Engineer: The target is a bacterial DUF4911 domain-containing protein: METIKKFIRVDRREIAFLKFVLEACEGIATMRTIDGPSGTILFSISPGCEHEADRVLRDLEREIMMESVVPGKEYIRRSHEY

The starting nanobody, numbered sequentially along its chain, is: EVQLVESGGRLVRTGGSLRLSCAASGLTGRLIQQSWFRQAPGKEREVVADINAVDGDTWHADFVKGRFTISRDNAKNTVYLQMNSLKPEDTAVYYCARLTLRGILYREHWGQGTQVTVSS

Analyst: All structures and binding changes here are computed predictions, not observations.

Engineer: The first round puts isoleucine in place of the binder's Leu105, which rests on target Ile4 and Lys6. What happens?

Analyst: Predicted binding is weaker, so the start remains the reference, the best design so far. The new pose is uncertain, but branching nearer the backbone may fit poorly here.

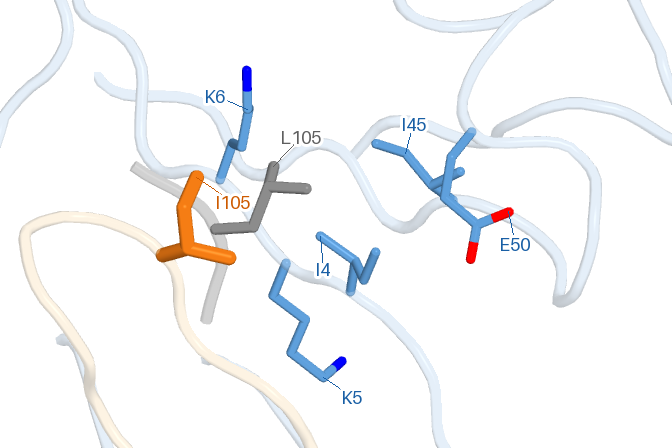
Isoleucine (orange) in place of Leu105 (gray), with target residues including Ile4 and Lys6 in blue. The close-ups each come from a single predicted structure, whose polar contacts are dashed; the text counts only contacts that most of the models share.

Engineer: And leucine in place of Asp50, which forms a salt bridge with target Arg77?

Analyst: That is predicted to be damaging. No reliable pose emerges, though leucine cannot pair with a positive charge, a likely cost.

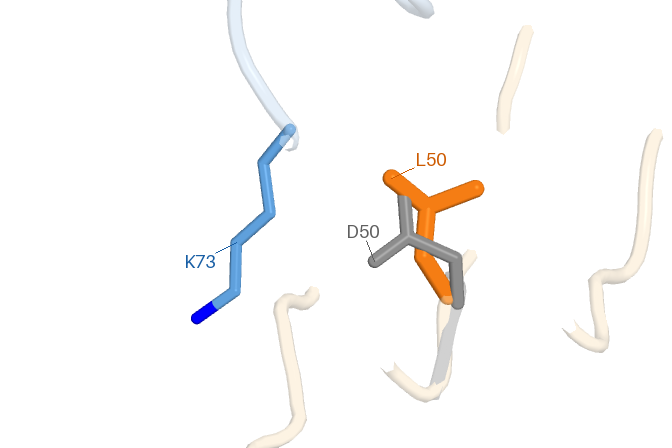
Leucine in place of Asp50, with target Lys73 and the old binder overlaid on the new pose.

Engineer: What about aspartate in place of Gln33, which touches target Ile76, plus leucine in place of Arg107, which bridges target Glu2 and Glu50 and touches Ile4?

Analyst: The predicted effect is negative, and the geometry unclear. Removing two salt bridges could explain it, but either substitution may contribute.

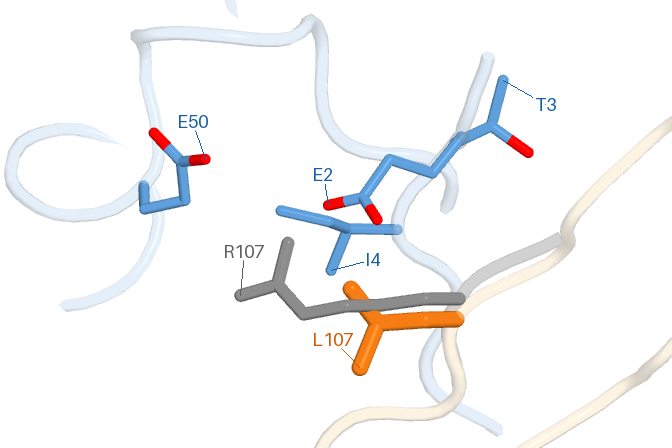
Leucine in place of Arg107, with target Glu2, Ile4 and Glu50.

Engineer: Tyrosine in place of Gln33, beside target Ile76, with glutamine in place of Trp59, which lies against target Arg77?

Analyst: Together they are predicted to weaken binding. Without a dependable pose, contacts cannot say why.

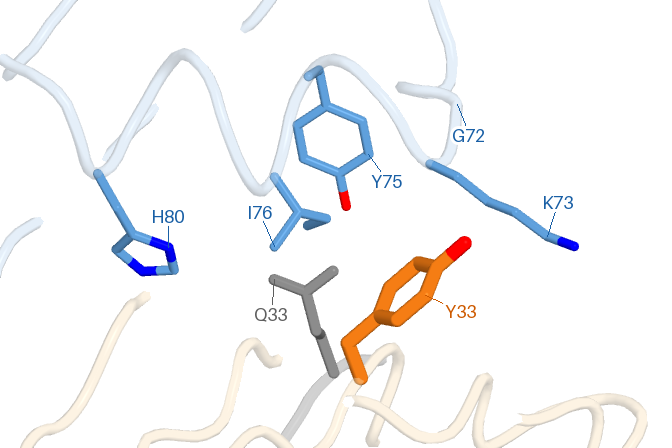
Tyrosine in place of Gln33, with target Lys73, Ile76 and His80.

Engineer: Tyrosine alone in place of Arg107, the partner of target Glu2 and Glu50?

Analyst: Predicted binding is weaker. The new contacts are uncertain, but both neutral replacements are consistent with those glutamates favoring a positive partner.

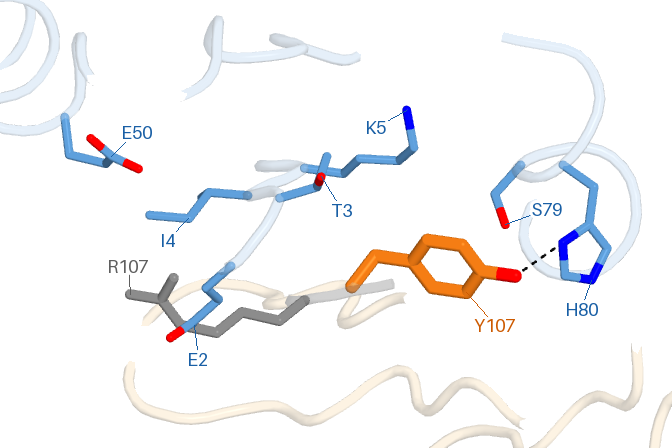
Tyrosine in place of Arg107, with target Glu2, Ile4 and Glu50.

Engineer: Aspartate in place of Val54, which has no stable contact, and aspartate in place of Ile104, which touches target Lys6?

Analyst: The pair is predicted to be advantageous, and both enter the reference. Asp104 keeps the Lys6 contact and adds a salt bridge, Asp54 finds no steady partner, and binder Gln33 eases off target Ile76. The new charge pair plausibly helps, though neither substitution is isolated.

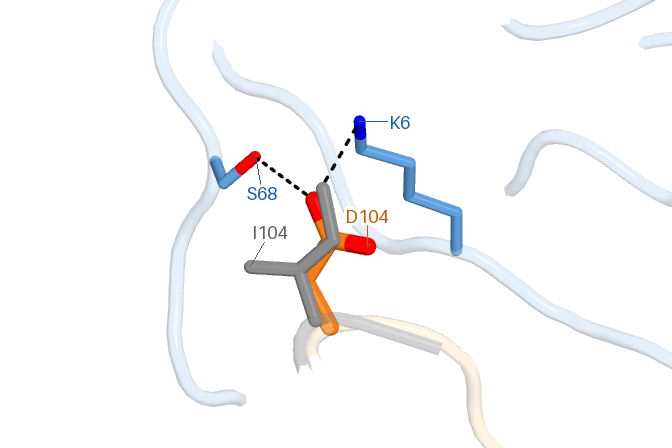
Aspartate in place of Ile104, with target Lys6 and Ser68.

Engineer: Serine in place of Trp59, whose ring lies against target Arg77?

Analyst: The predicted effect is positive, so Ser59 is carried forward. It only grazes Arg77, and no new contact explains the gain. Perhaps the bulky ring crowds that arginine.

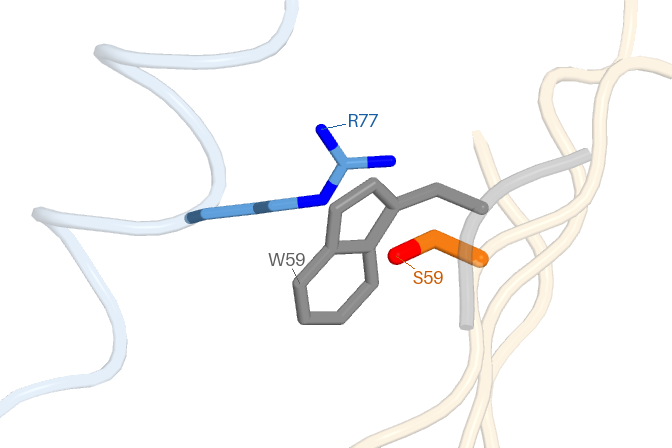
Serine in place of Trp59, with target Arg77.

Engineer: On this reference, what about isoleucine in place of Leu105, now touching target Ile4, Lys6 and Glu50?

Analyst: Predicted binding is much weaker, with no trustworthy pose. Two setbacks with an isomer suggest that leucine's shape matters beyond its hydrophobicity.

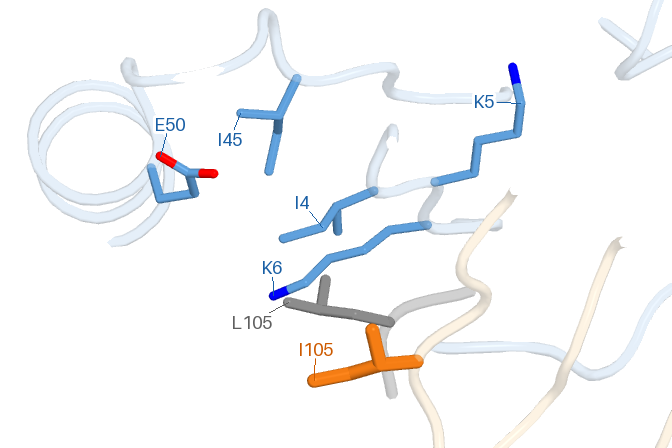
Isoleucine in place of Leu105, with target Ile4, Lys6 and Glu50.

Engineer: Tryptophan in place of Tyr106? The tyrosine shares a backbone hydrogen bond with target Lys5 and sits against Lys5, Phe7 and Pro71.

Analyst: It is predicted to weaken binding. Tryptophan keeps those contacts and adds target Val70 and Ile76, while binder Ile32 and Gln33 also engage Ile76. However, binder Glu108 loses its hydrogen bond to target His80, so the larger ring may shift the interface unfavorably.

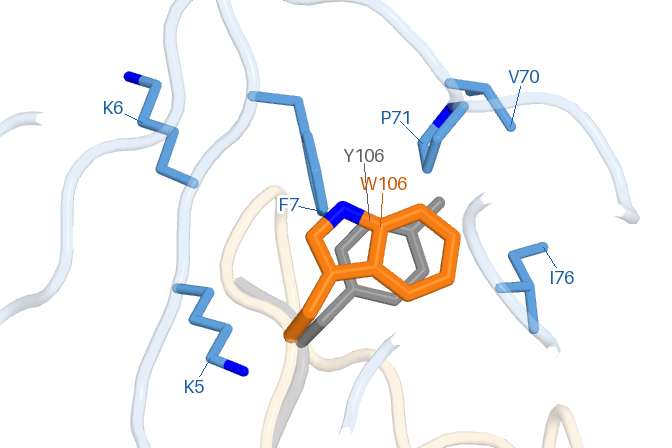
Tryptophan in place of Tyr106, with target Lys5, Phe7, Val70, Pro71 and Ile76.

Engineer: Tyrosine by itself in place of Gln33, which now just brushes target Ile76 and His80?

Analyst: That is predicted to be very damaging. The ring meets target Gly72, Lys73 and Ile76, and the binder's framework gains contacts, but binder Asn52 loses Lys73. The added bulk may displace neighboring residues.

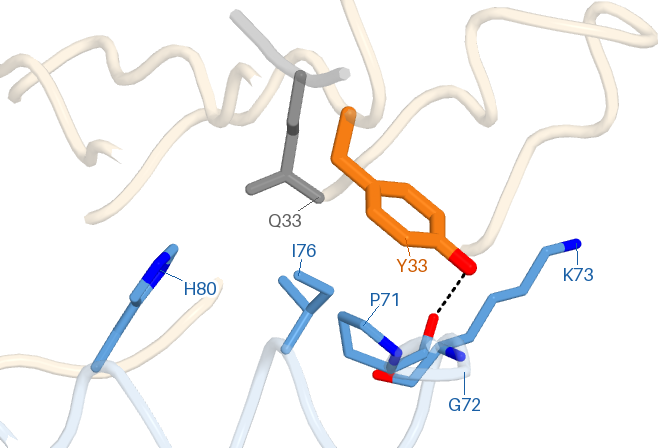
Tyrosine in place of Gln33, with target Gly72, Lys73 and Ile76.

Engineer: Glycine in place of Asp57, which has a salt bridge to target Lys73?

Analyst: The predicted effect is strongly negative. Glycine holds no lasting contact, and binder Leu105 loses target Glu50. The missing charge and a floppier loop could both matter.

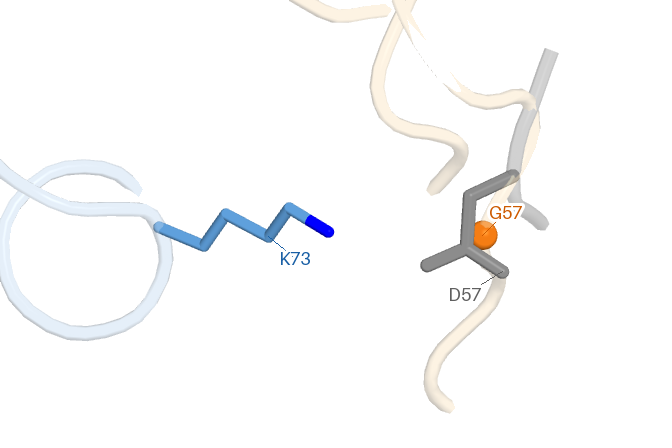
Glycine in place of Asp57, with target Lys73.

Engineer: Serine in place of Asp50, which pairs with target Arg77, and alanine in place of Ser59, which skims it?

Analyst: Predicted binding is far weaker, and the pose unresolved. Alanine's share is unknown, but this fits the earlier suggestion that Arg77 favors an acid at binder position 50.

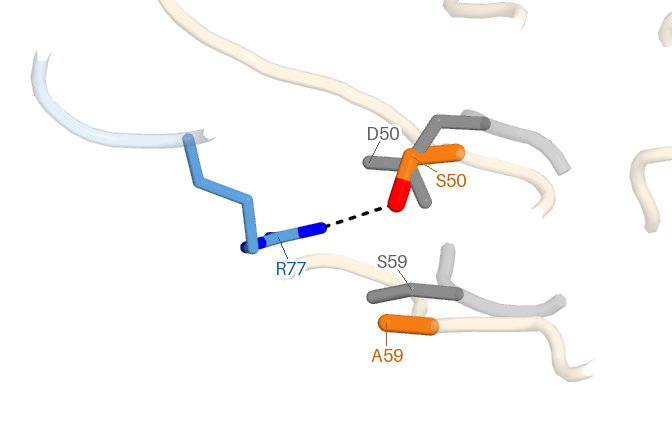
Serine in place of Asp50 and alanine in place of Ser59, with target Arg77.

Engineer: Leucine in place of Gln33, at the edge of target Ile76 and His80?

Analyst: It is predicted to weaken binding greatly. Leucine touches both just as lightly. Binder Glu108 gains a hydrogen bond to target Thr3, and binder Leu105 loses target Glu50. These shifts hardly explain the drop, though glutamine's polarity may matter.

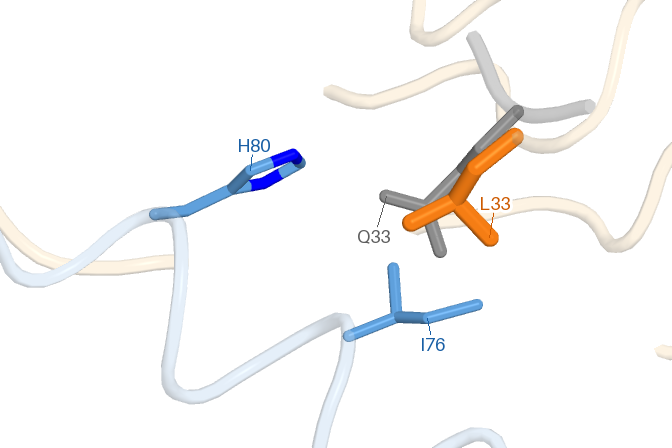
Leucine in place of Gln33, with target Ile76 and His80.

Engineer: Phenylalanine in place of Asn52, which leans on target Lys73?

Analyst: This is predicted to strengthen binding, and Phe52 joins the reference. It spans Lys73, Ile76 and Arg77 on the target helix, probably covering their nonpolar portions. Binder Asp54 now bridges Lys73, while Asp57 switches to Arg77. Binder Gln33 gains a hydrogen bond to target His80 as binder Glu108 lets go of it.

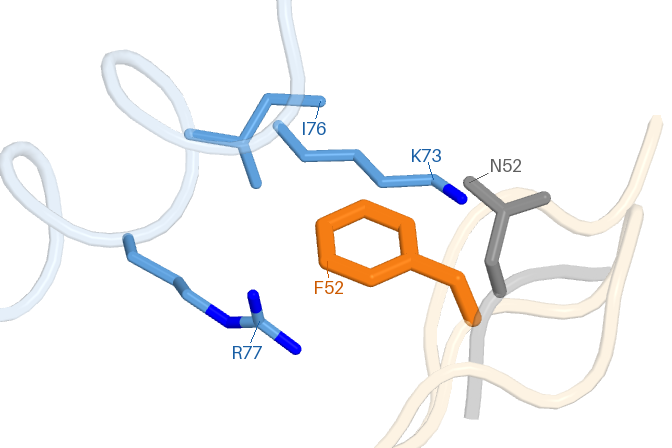
Phenylalanine in place of Asn52, with target Lys73, Ile76 and Arg77.

Engineer: Valine in place of Phe52, on that helix, with leucine in place of Asp57, now paired with target Arg77?

Analyst: The combination is predicted to be severely damaging. No pose is credible enough to read, but losing the ring, the charge or both could be responsible.

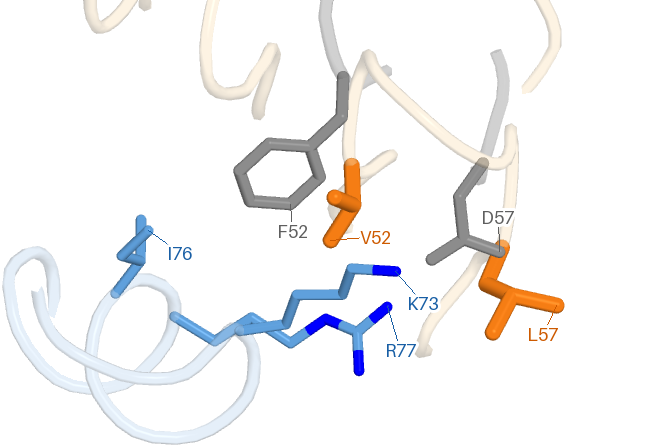
Valine in place of Phe52 and leucine in place of Asp57, with target Lys73, Ile76 and Arg77.

Engineer: Tyrosine in place of Asp54, which bridges target Lys73?

Analyst: It is predicted to be tolerated, with about equal binding, so the reference keeps Asp54. Tyrosine has no steady partner, but binder Asp57 regains Lys73 and binder Glu108 bonds to target His80 again, which may compensate.

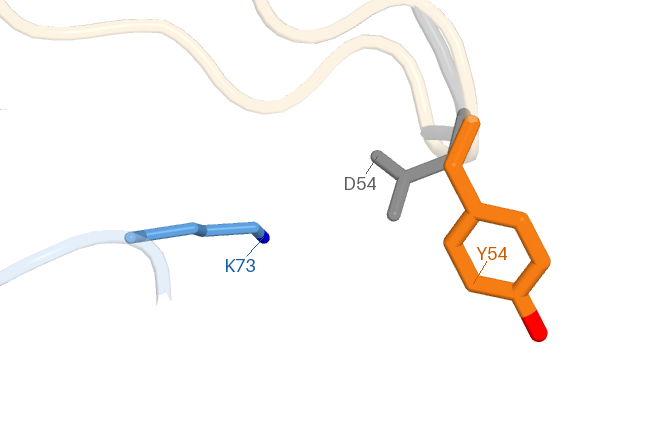
Tyrosine in place of Asp54, with target Lys73.

Engineer: Arginine in place of Phe52, which covers target Lys73, Ile76 and Arg77?

Analyst: Predicted binding is much weaker. Arginine reaches only Lys73, binder Asp54 loses its salt bridge, and target His80 trades binder Gln33 for Glu108. A positive side chain probably sits badly beside the target's lysine and arginine.

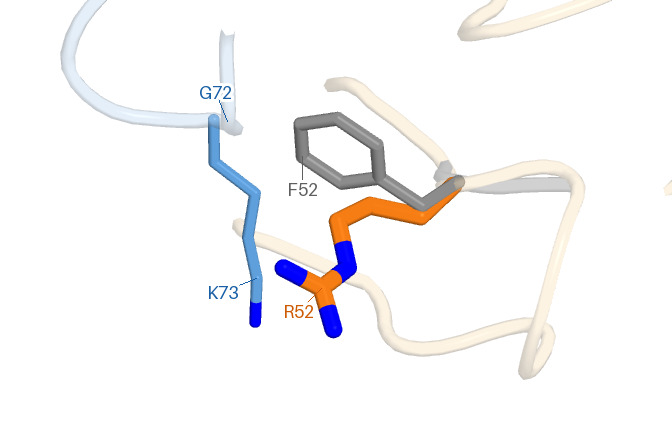
Arginine in place of Phe52, with target Gly72 and Lys73 and the old binder overlaid on the new pose.

Engineer: Arginine in place of Gln33, hydrogen-bonded to target His80, plus tyrosine in place of Phe52, on the same helix?

Analyst: The predicted effect is strongly negative. Arg33 hydrogen-bonds to target Ser79, His80 and the Ile76 backbone, while Tyr52 touches only Arg77. Binder Asp50 leaves Arg77 for His80, and binder Ser59 loses Arg77 too. The broken salt bridge may outweigh the new bonds, but this round cannot separate the substitutions.

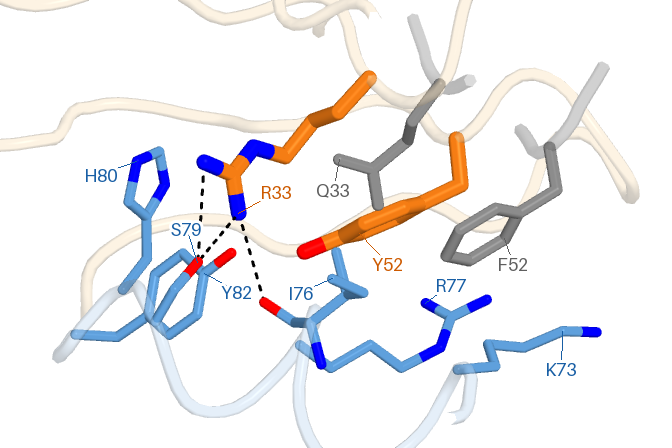
Arginine in place of Gln33 and tyrosine in place of Phe52, with target Ile76, Arg77, Ser79 and His80.

Engineer: Which design is best overall?

Analyst: The one carrying Phe52, Asp54, Ser59 and Asp104. Its predicted binding is far stronger than the start's, and its interface is modelled with moderate confidence: EVQLVESGGRLVRTGGSLRLSCAASGLTGRLIQQSWFRQAPGKEREVVADIFADDGDTSHADFVKGRFTISRDNAKNTVYLQMNSLKPEDTAVYYCARLTLRGDLYREHWGQGTQVTVSS

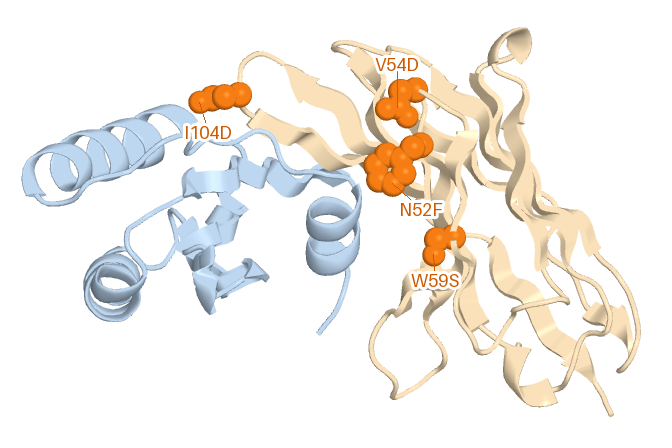
The final complex, with the target pale blue, the binder pale orange and side chains differing from the start as orange spheres.

Engineer: What does this target want from a binder?

Analyst: Along the target's first strand, the predictions favor backbone hydrogen bonds from binder Tyr106, Glu108 and Trp110, with leucine at 105. Complementary charges surround them: binder Asp104 meets target Lys6, Glu108 meets target Lys5, and Arg107 meets target Glu2 and Glu50.

Against the helix bearing target Lys73, Ile76 and Arg77, they favor phenylalanine at binder position 52 amid acidic side chains, especially Asp50 and Asp57, with 54 more forgiving. They also prefer serine to tryptophan at 59, and glutamine at 33 facing target His80.

They argue against neutralizing binder positions 50, 57 or 107, a positive charge at 52, leucine or tyrosine at 33, isoleucine at 105 and tryptophan at 106. Extra contacts alone do not ensure stronger predicted binding.